Arsenate reductase from Rhodocytophaga and a helical minibinder: reading an interface one mutation at a time

Our target was arsenate reductase from the bacterium Rhodocytophaga, possibly just one domain of it. Enzymes of this name reduce arsenate to arsenite. The chain we worked with was this: MDFNKDTVLIIYKGNSRSDKEGYGYASALKPHVHDIDVTKEPLTSTQIKEIADKLGVDVEALVDKESDIYKEEYTGMSFDASNWLNILSQKPGLLRTPIIFDGENGHIFESGRDVIKYGTTQKGM

The site was built mainly from two stretches of helix. One carried R17, K20, E21, Y23, G24, Y25, S27 and A28; the other carried R113, I116, K117, T120 and K123. Strand residues Y12, V33 and D35 lay alongside, with K30 and P31 in a loop. It was a mixed surface, with plenty of positive charge, several tyrosines and a few greasy patches.

The binder was a 70-residue minibinder, which started as: PSEEDEEAAFDLIMYMQQGLLNDEDKRLALEYLREFVERMDGEDDEADRELARIIERIIRRVERRLRARQ

Structure prediction before any mutation:
């Protein structure tokens, strides 16, 4: 994964209206855009581990527990990080998105519109 | 702007960023985005006006790149 200062990295679901809104704002943050539509190019376990490490969170924090997949298949289950990495790499619908790296600074957003509020807050007044 | 108008604007931004539009289609997309920005600038919601400014930055960036290809 490329986490450099001149590139915004946008990890999103291409079939999500909310994520597409976040994409629009995020694409303006840096001169260069690196986008990953996880519904077309699922992340590997190694990439997911990198993301978690860069965000400073446990792998389980990347799981979207509000998704239909989680509710139908994983509610009430407990897994270690290794198992979650494997599950997330196989089922991108479980990944919390969008995930935006504005250079080296990474964030998980609950919705695409929250990316807009992030930009407003960081610019200050 | 309706949710359909917002979705179309964001799709066009994505298409431009992903290299899916030729130069003529980029110019058409920019016309749509300029009109979208004007509608959002007229809104009372500060978040909508800030989004309009962000999209304006994207428009100017694409315009500069298209002009440089002349």
């Amino acid at each position: 994964m490329d986490f450099n200062k001149d590139t915004v990295l946008i990890i999103y679901k291409g079939n999500s209206r909310s994520d597409k809104e976040g994409y629009g704002y995020a694409s303006a943050l840096k001169p260069h855009v690196h986008d990953i539509d996880v519904t077309k190019e699922p992340l590997t376990s190694t990439q997911i581990k990198e993301i978690a490490d860069k965000l400073g969170v446990d792998v389980e924090a990347l799981v979207d527990k509000e998704s239909d997949i989680y509710k139908e298949e994983y509610t009430g289950m407990s897994f270690d990080a290794s198992n979650w990495l494997n599950i997330l790499s196989q089922k991108p619908g479980l990944l919390r998105t969008p995930i935006i790296f504005d250079g080296e600074n990474g964030h998980i957003f609950e919705s695409g519109r929250d990316v807009i509020k992030y930009g407003t807050t960081q610019k200050g007044m | 702007p309706s949710e359909e108008d917002e979705e179309a604007a964001f799709d066009l931004i994505m298409y431009m960023q992903q290299g899916l539009l030729n130069d003529e289609d980029k110019r058409l997309a920019l016309e749509y985005l300029r009109e979208f920005v004007e509608r959002m600038d007229g809104e009372d919601d500060e978040a909508d006006r800030e989004l309009a400014r962000i999209i304006e930055r994207i428009i100017r960036r694409v315009e500069r790149r298209l002009r440089a290809r002349q």

Its helices 1 and 3 faced the target. On helix 1, E3, E6, E7 and D11 offered acids to the target's basic residues, while F10 and M14 supplied hydrophobic contact. On helix 3, I54 and I58 rested on Y25 and A28, and R61 and R65 hydrogen-bonded to the target's backbone. Everything here, structures and outcomes alike, was computed; nobody made these binders or tested them. Each variant was built on the running best, which was replaced only when a variant was predicted to be better.

We began on helix 1 with D11H. D11 had formed a salt bridge with the target's K20. Following D11H, the complex with the target was predicted to be far less stable. The model gave no dependable placement for H11, so its contacts can't be described. A likely reason is the loss of a full negative charge opposite a lysine.

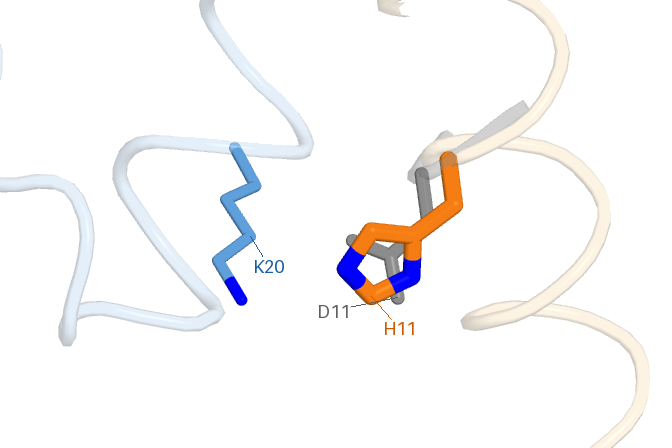
Close-up of D11H near the target's K20, with the old side chain in gray, the new one in orange and the target's residue in blue. Each close-up shows one of several predicted models, with close polar atoms joined by dashes; the text counts only contacts that most of the models share.

Next came D48K, on helix 3, where D48 had paired with the target's R113. In silico, the D48K variant's affinity was on par with the running best. K48 made no lasting contact with the target. Putting a positive charge near an arginine might have been expected to hurt, and the contacts don't explain why it cost so little.

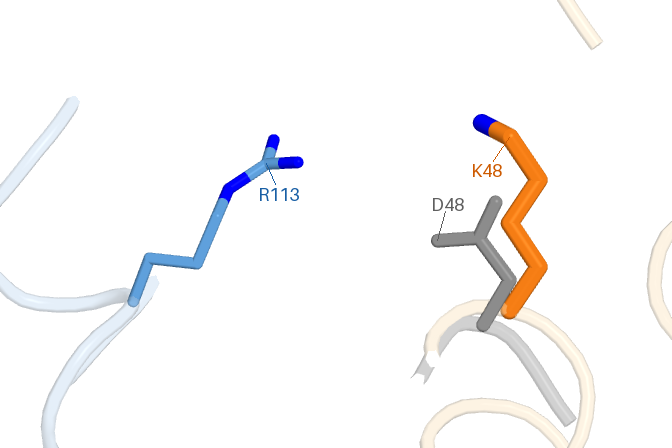
Close-up of D48K, with the target's R113.

Then F10L. On helix 1, F10 had lain across the target's K20, E21 and G24. The variant's entry read: change, F10L; verdict, predicted destabilizing for binding. L10 still touched K20 and E21 but not G24, and the backbone of E3 gained a hydrogen bond to R17. Leucine probably covered this patch less well than the broad aromatic ring.

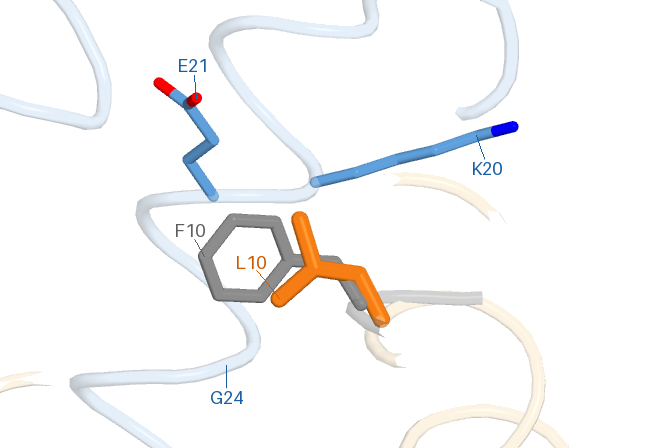
Close-up of F10L, with the target's K20, E21 and G24.

The same position was then cut back further, with F10A, again replacing the ring over K20, E21 and G24. Following F10A, the complex was predicted to be less stable. A10 kept only its contact with E21. The simplest inference is that a methyl group was too small to fill the space.

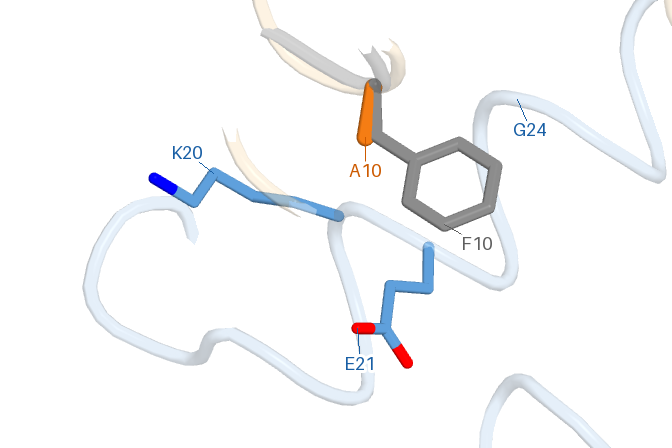
Close-up of F10A, with the target's K20, E21 and G24.

The next variant carried three mutations: E3D, F10V and L51W. E3 had bridged to R17, F10 had covered its usual patch, and L51, on helix 3, had no lasting contact. In silico, this variant's affinity declined relative to the running best. D3 kept the bridge to R17, and W51 reached G24 and I116, but V10 touched only K20 and E6 lost its salt bridge with R113. The smaller side chain at position 10 may have contributed, though the three changes can't be separated.

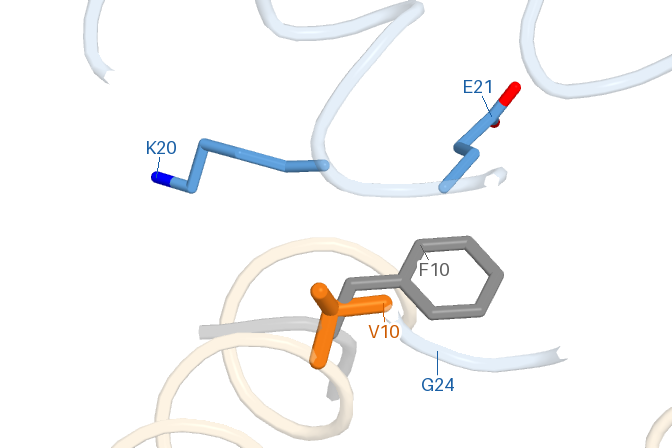
Close-up of F10V, with the target's K20, E21 and G24.

Another triple followed: E6N, F10E and Q18F. E6 had bridged to R113 while sitting near the like-charged E21, F10 had covered K20, E21 and G24, and Q18 had hydrogen-bonded to Y12. The entry: change, E6N with F10E and Q18F; verdict, predicted strongly destabilizing for binding. None of the three new side chains had a trustworthy placement. Swapping a ring for an acid beside E21 looks unfavorable, but this variant alone couldn't assign the blame.

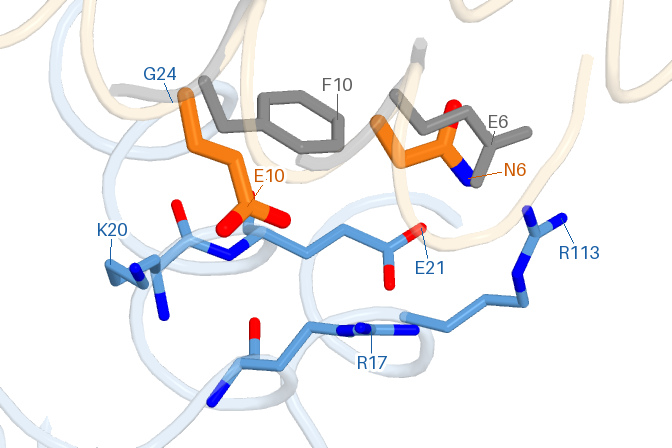
Close-up of E6N and F10E laid onto the earlier design's pose, with the target's R17, K20, E21, G24 and R113.

We returned to position 10 with F10Y, which kept the ring and added a hydroxyl. The phenylalanine had touched K20, E21 and G24. Following F10Y, the complex was predicted to be less stable. Y10 held K20 and E21 but not G24; D11 now lay against K20, and E6 lost its bridge to R113. That lost charge pair may be part of the cost.

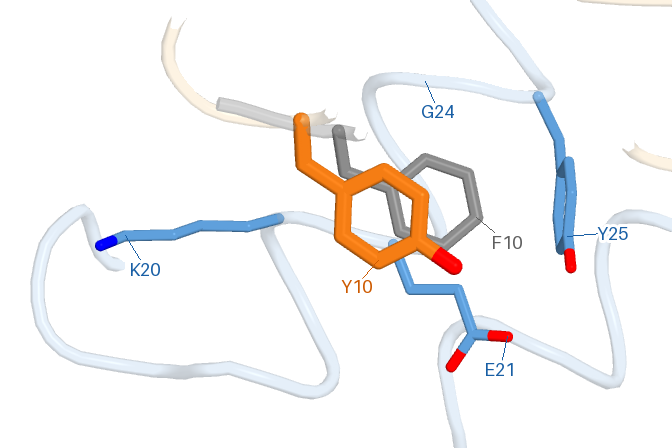
Close-up of F10Y, with the target's K20, E21, G24 and Y25.

Then Q18F was tried by itself, removing the side chain that had hydrogen-bonded to Y12. In silico, the Q18F variant's affinity declined sharply relative to the running best. F18 couldn't be placed with any confidence. So this mutation was enough on its own for a large predicted loss, probably because phenylalanine can't replace glutamine's hydrogen bond.

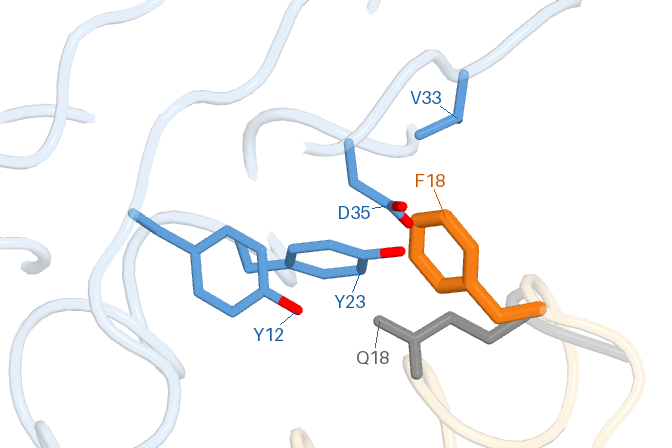
Close-up of Q18F laid onto the earlier design's pose, with the target's Y12, Y23, V33 and D35.

One turn earlier on the same helix sat M14, which had nestled among Y12, K20 and Y23. The variant's entry: change, M14D; verdict, predicted strongly destabilizing for binding. D14 had no reliable position in the model. A charged, short side chain was probably a poor substitute for methionine between two tyrosines, even with K20 nearby.

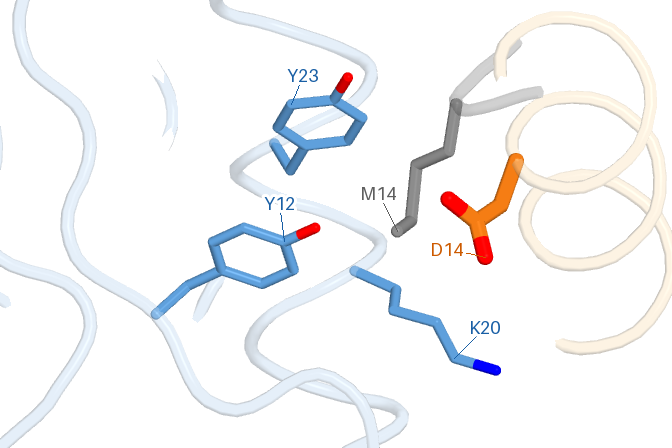
Close-up of M14D, with the target's Y12, K20 and Y23.

Q17N shortened a side chain by one methylene and kept its amide. Q17 had touched Y23 and S27. Following Q17N, the complex with the target was predicted to be more stable. N17 stayed against Y23 and added a hydrogen bond to it, while I54 on helix 3 picked up I116. The new hydrogen bond is a reasonable explanation. Q17N was carried forward.

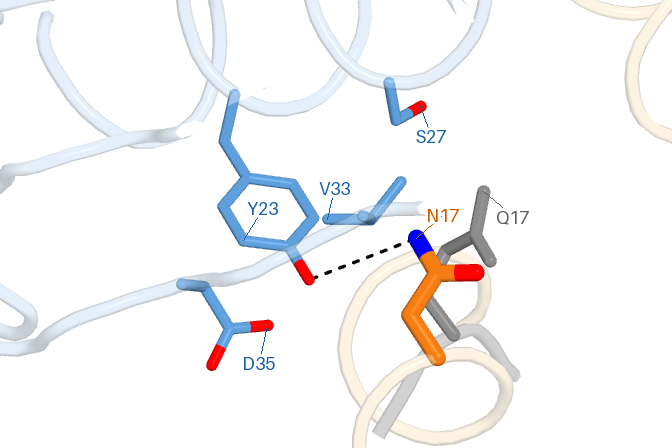
Close-up of Q17N, with the target's Y23, S27, V33 and D35.

On that new background came L51F. L51 now rested on the target's Y25. In silico, the L51F variant's affinity was on par with the running best. F51 kept Y25, I13 gained G24, D48 paired with R113, and F10 lost G24. One hydrophobic side chain had replaced another, which may be why little changed overall.

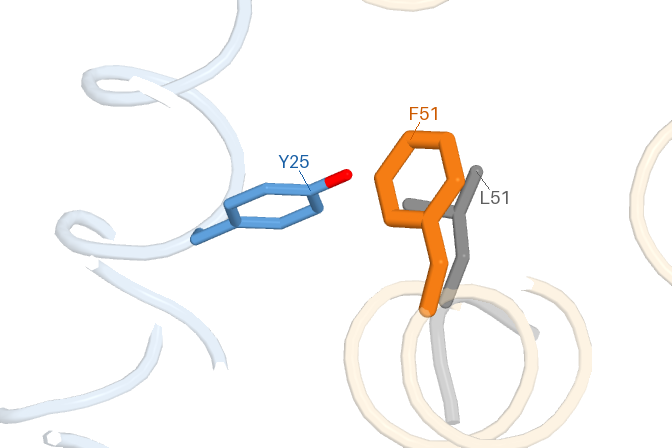
Close-up of L51F, with the target's Y25.

Three mutations came next: F10S, M14Y and R65L. F10 had covered K20, E21, G24 and Y25; M14 had touched Y12, K20 and Y23; R65 had hydrogen-bonded to the backbone of P31. The entry: change, F10S with M14Y and R65L; verdict, predicted destabilizing for binding. Y14 kept its neighbors and gained a hydrogen bond to Y12, and S10 formed one to Y25. But L65 lost the target, and both E7 and D11 lost K20, with D11 turning to R17. The small, polar serine may have been a weak stand-in for phenylalanine, but the mutations weren't separated.

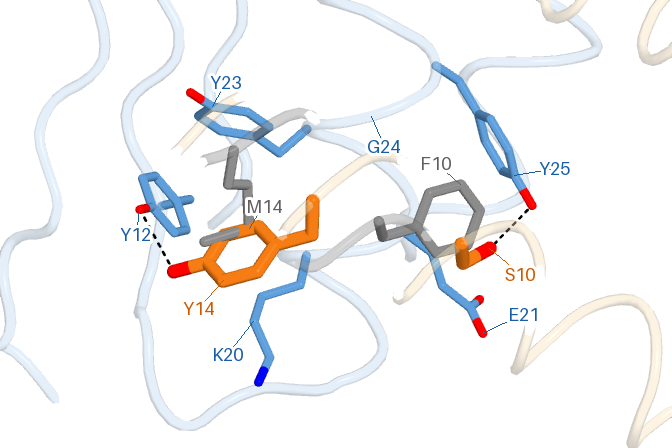
Close-up of F10S and M14Y, with the target's Y12, K20, E21, Y23, G24 and Y25.

E50D kept the acid on helix 3 but shortened it. E50 had lain against I116. Following E50D, the complex was predicted to be equally stable, near enough. D50 touched T120 instead. Keeping the charge probably made this a mild change.

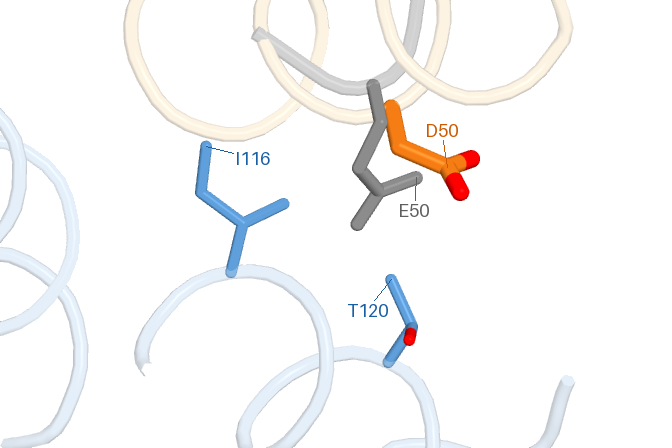
Close-up of E50D, with the target's I116 and T120.

I54A trimmed a helix 3 side chain that had rested on Y25 and I116. In silico, the I54A variant's affinity improved greatly over the running best. A54 kept Y25 but lost I116, and F10 lost G24 and Y25. In return, I13 reached Y23, A47 reached R113, and D45 formed a salt bridge with R113. That new charge pair may help, but the contacts don't fully explain so large a gain. I54A joined Q17N in the running best.

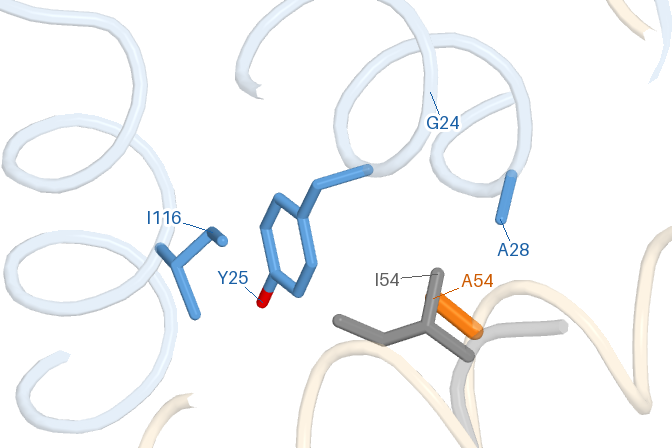
Close-up of I54A, with the target's G24, Y25, A28 and I116.

Position 10 came up again with F10R, at a point where F10 touched K20 and E21. The entry: change, F10R; verdict, predicted strongly destabilizing for binding. R10 couldn't be placed confidently. A positive charge beside K20 was probably unwelcome, despite E21 being close.

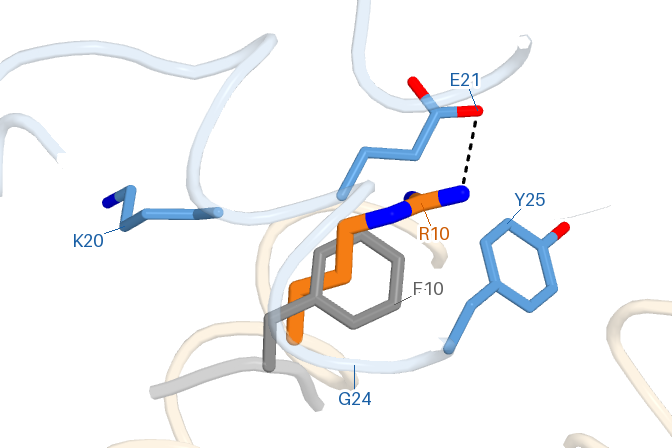
Close-up of F10R, with the target's K20, E21, G24 and Y25.

Next, F10Y, M14I and A47L were made together. F10 had touched K20 and E21, M14 had touched Y12, K20 and Y23, and A47 had touched R113. Following these mutations, the complex was predicted to be more stable. Y10 and I14 kept the contacts of the residues they replaced, while L47 extended across R113, I116 and K117. E6 now bridged to R17, though E7 gave up its own bridge there. Leucine's larger greasy surface may have helped, but no single mutation can take the credit. All three were carried forward.

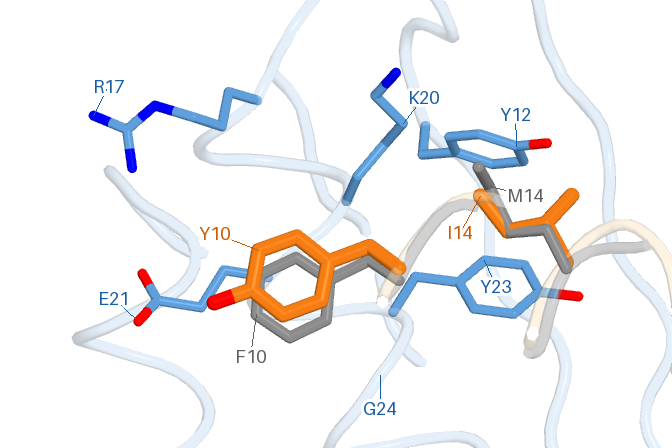
Close-up of F10Y and M14I, with the target's Y12, R17, K20, E21, Y23 and G24.

E3A removed an acid that had both touched and bridged to R17. In silico, the E3A variant's affinity was on par with the running best. A3 made only marginal contact with R17. Perhaps E6, also paired with R17, covered for the lost charge.

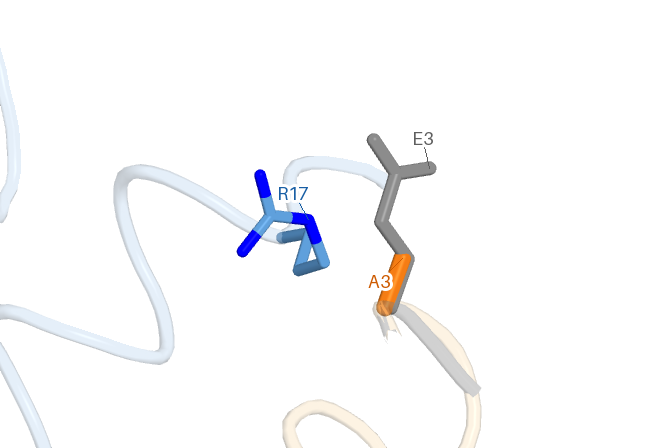
Close-up of E3A, with the target's R17.

I13F enlarged a helix 1 side chain that had rested on Y23. The entry: change, I13F; verdict, predicted destabilizing for binding. F13 touched Y23 and G24, and L51 gained E21 and G24. However, E3 lost its bridge to R17, and N17 lost both its hydrogen bond to Y23 and its contact with V33. The bulkier ring may have disturbed those neighbors.

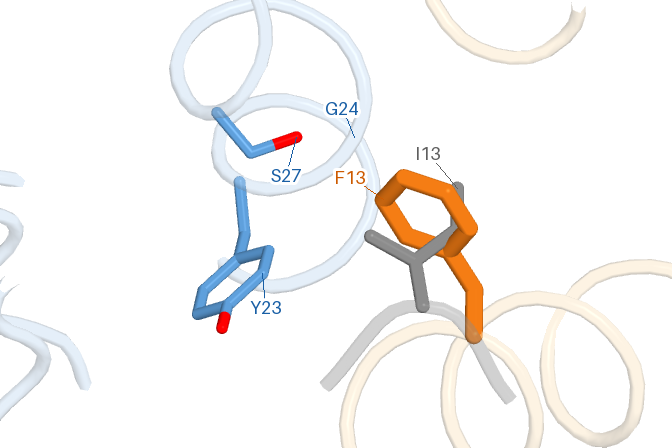
Close-up of I13F, with the target's Y23, G24 and S27.

Then I13W, L51P and R57Q were combined. I13 had touched Y23, L51 had touched Y25 and I116, and R57 had lain against A28, near the like-charged K123. Following the three mutations, the complex was predicted to be far less stable. None of the new side chains had a dependable placement. Proline commonly disrupts helices, so L51P is a suspect, but nothing here isolated it.

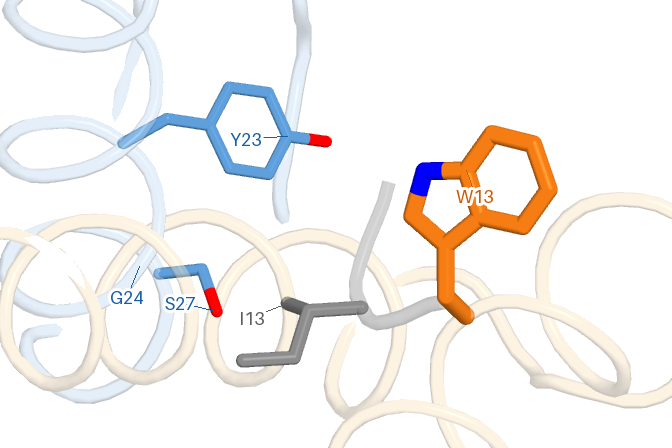
Close-up of I13W laid onto the earlier design's pose, with the target's Y23, G24 and S27.

The overall best was therefore the variant that brought in F10Y, M14I and A47L on top of Q17N and I54A. It was predicted to bind far better than the starting design, with a confidently modelled interface: PSEEDEEAAYDLIIYMNQGLLNDEDKRLALEYLREFVERMDGEDDELDRELARAIERIIRRVERRLRARQ

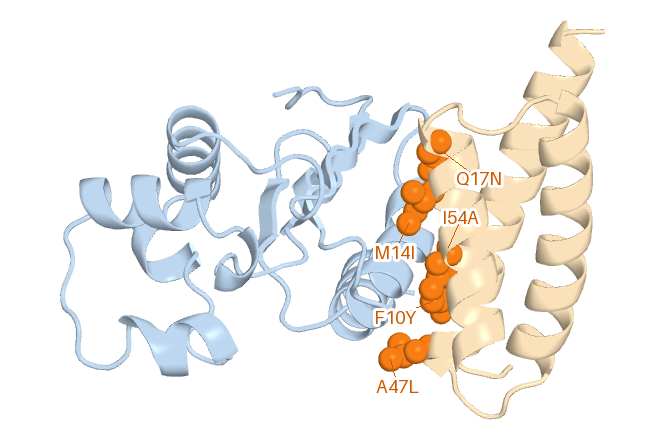
The whole final complex, with the target in pale blue, the binder in pale orange and the side chains that differ from the start as orange spheres.

So what does this target want from a binder? The predictions favor an acid at position 11, facing K20, and a hydrophobic side chain at 14, among Y12, K20 and Y23. Position 10 favors a broad aromatic over K20 and E21: phenylalanine beat every single replacement tried, and tyrosine did well only in company. Small or charged residues are best avoided there. Position 17 favors asparagine, beside Y23, and position 18 favors glutamine, which reaches Y12 and D35 in the final model; phenylalanine at 18 is one to avoid. Isoleucine looks better than phenylalanine at 13.

On helix 3, the predictions favor a small alanine at 54, against Y25. Leucine at 47, near R113, I116 and K117, is promising but was never tested alone. Not every charge pair mattered equally: E3 and D48 could each be replaced at little predicted cost in the backgrounds where they were tried. The general lesson is to match acids to K20 and the arginines, keep hydrophobic side chains among the tyrosines, and not assume that a bigger side chain, or one more contact, means a better binder.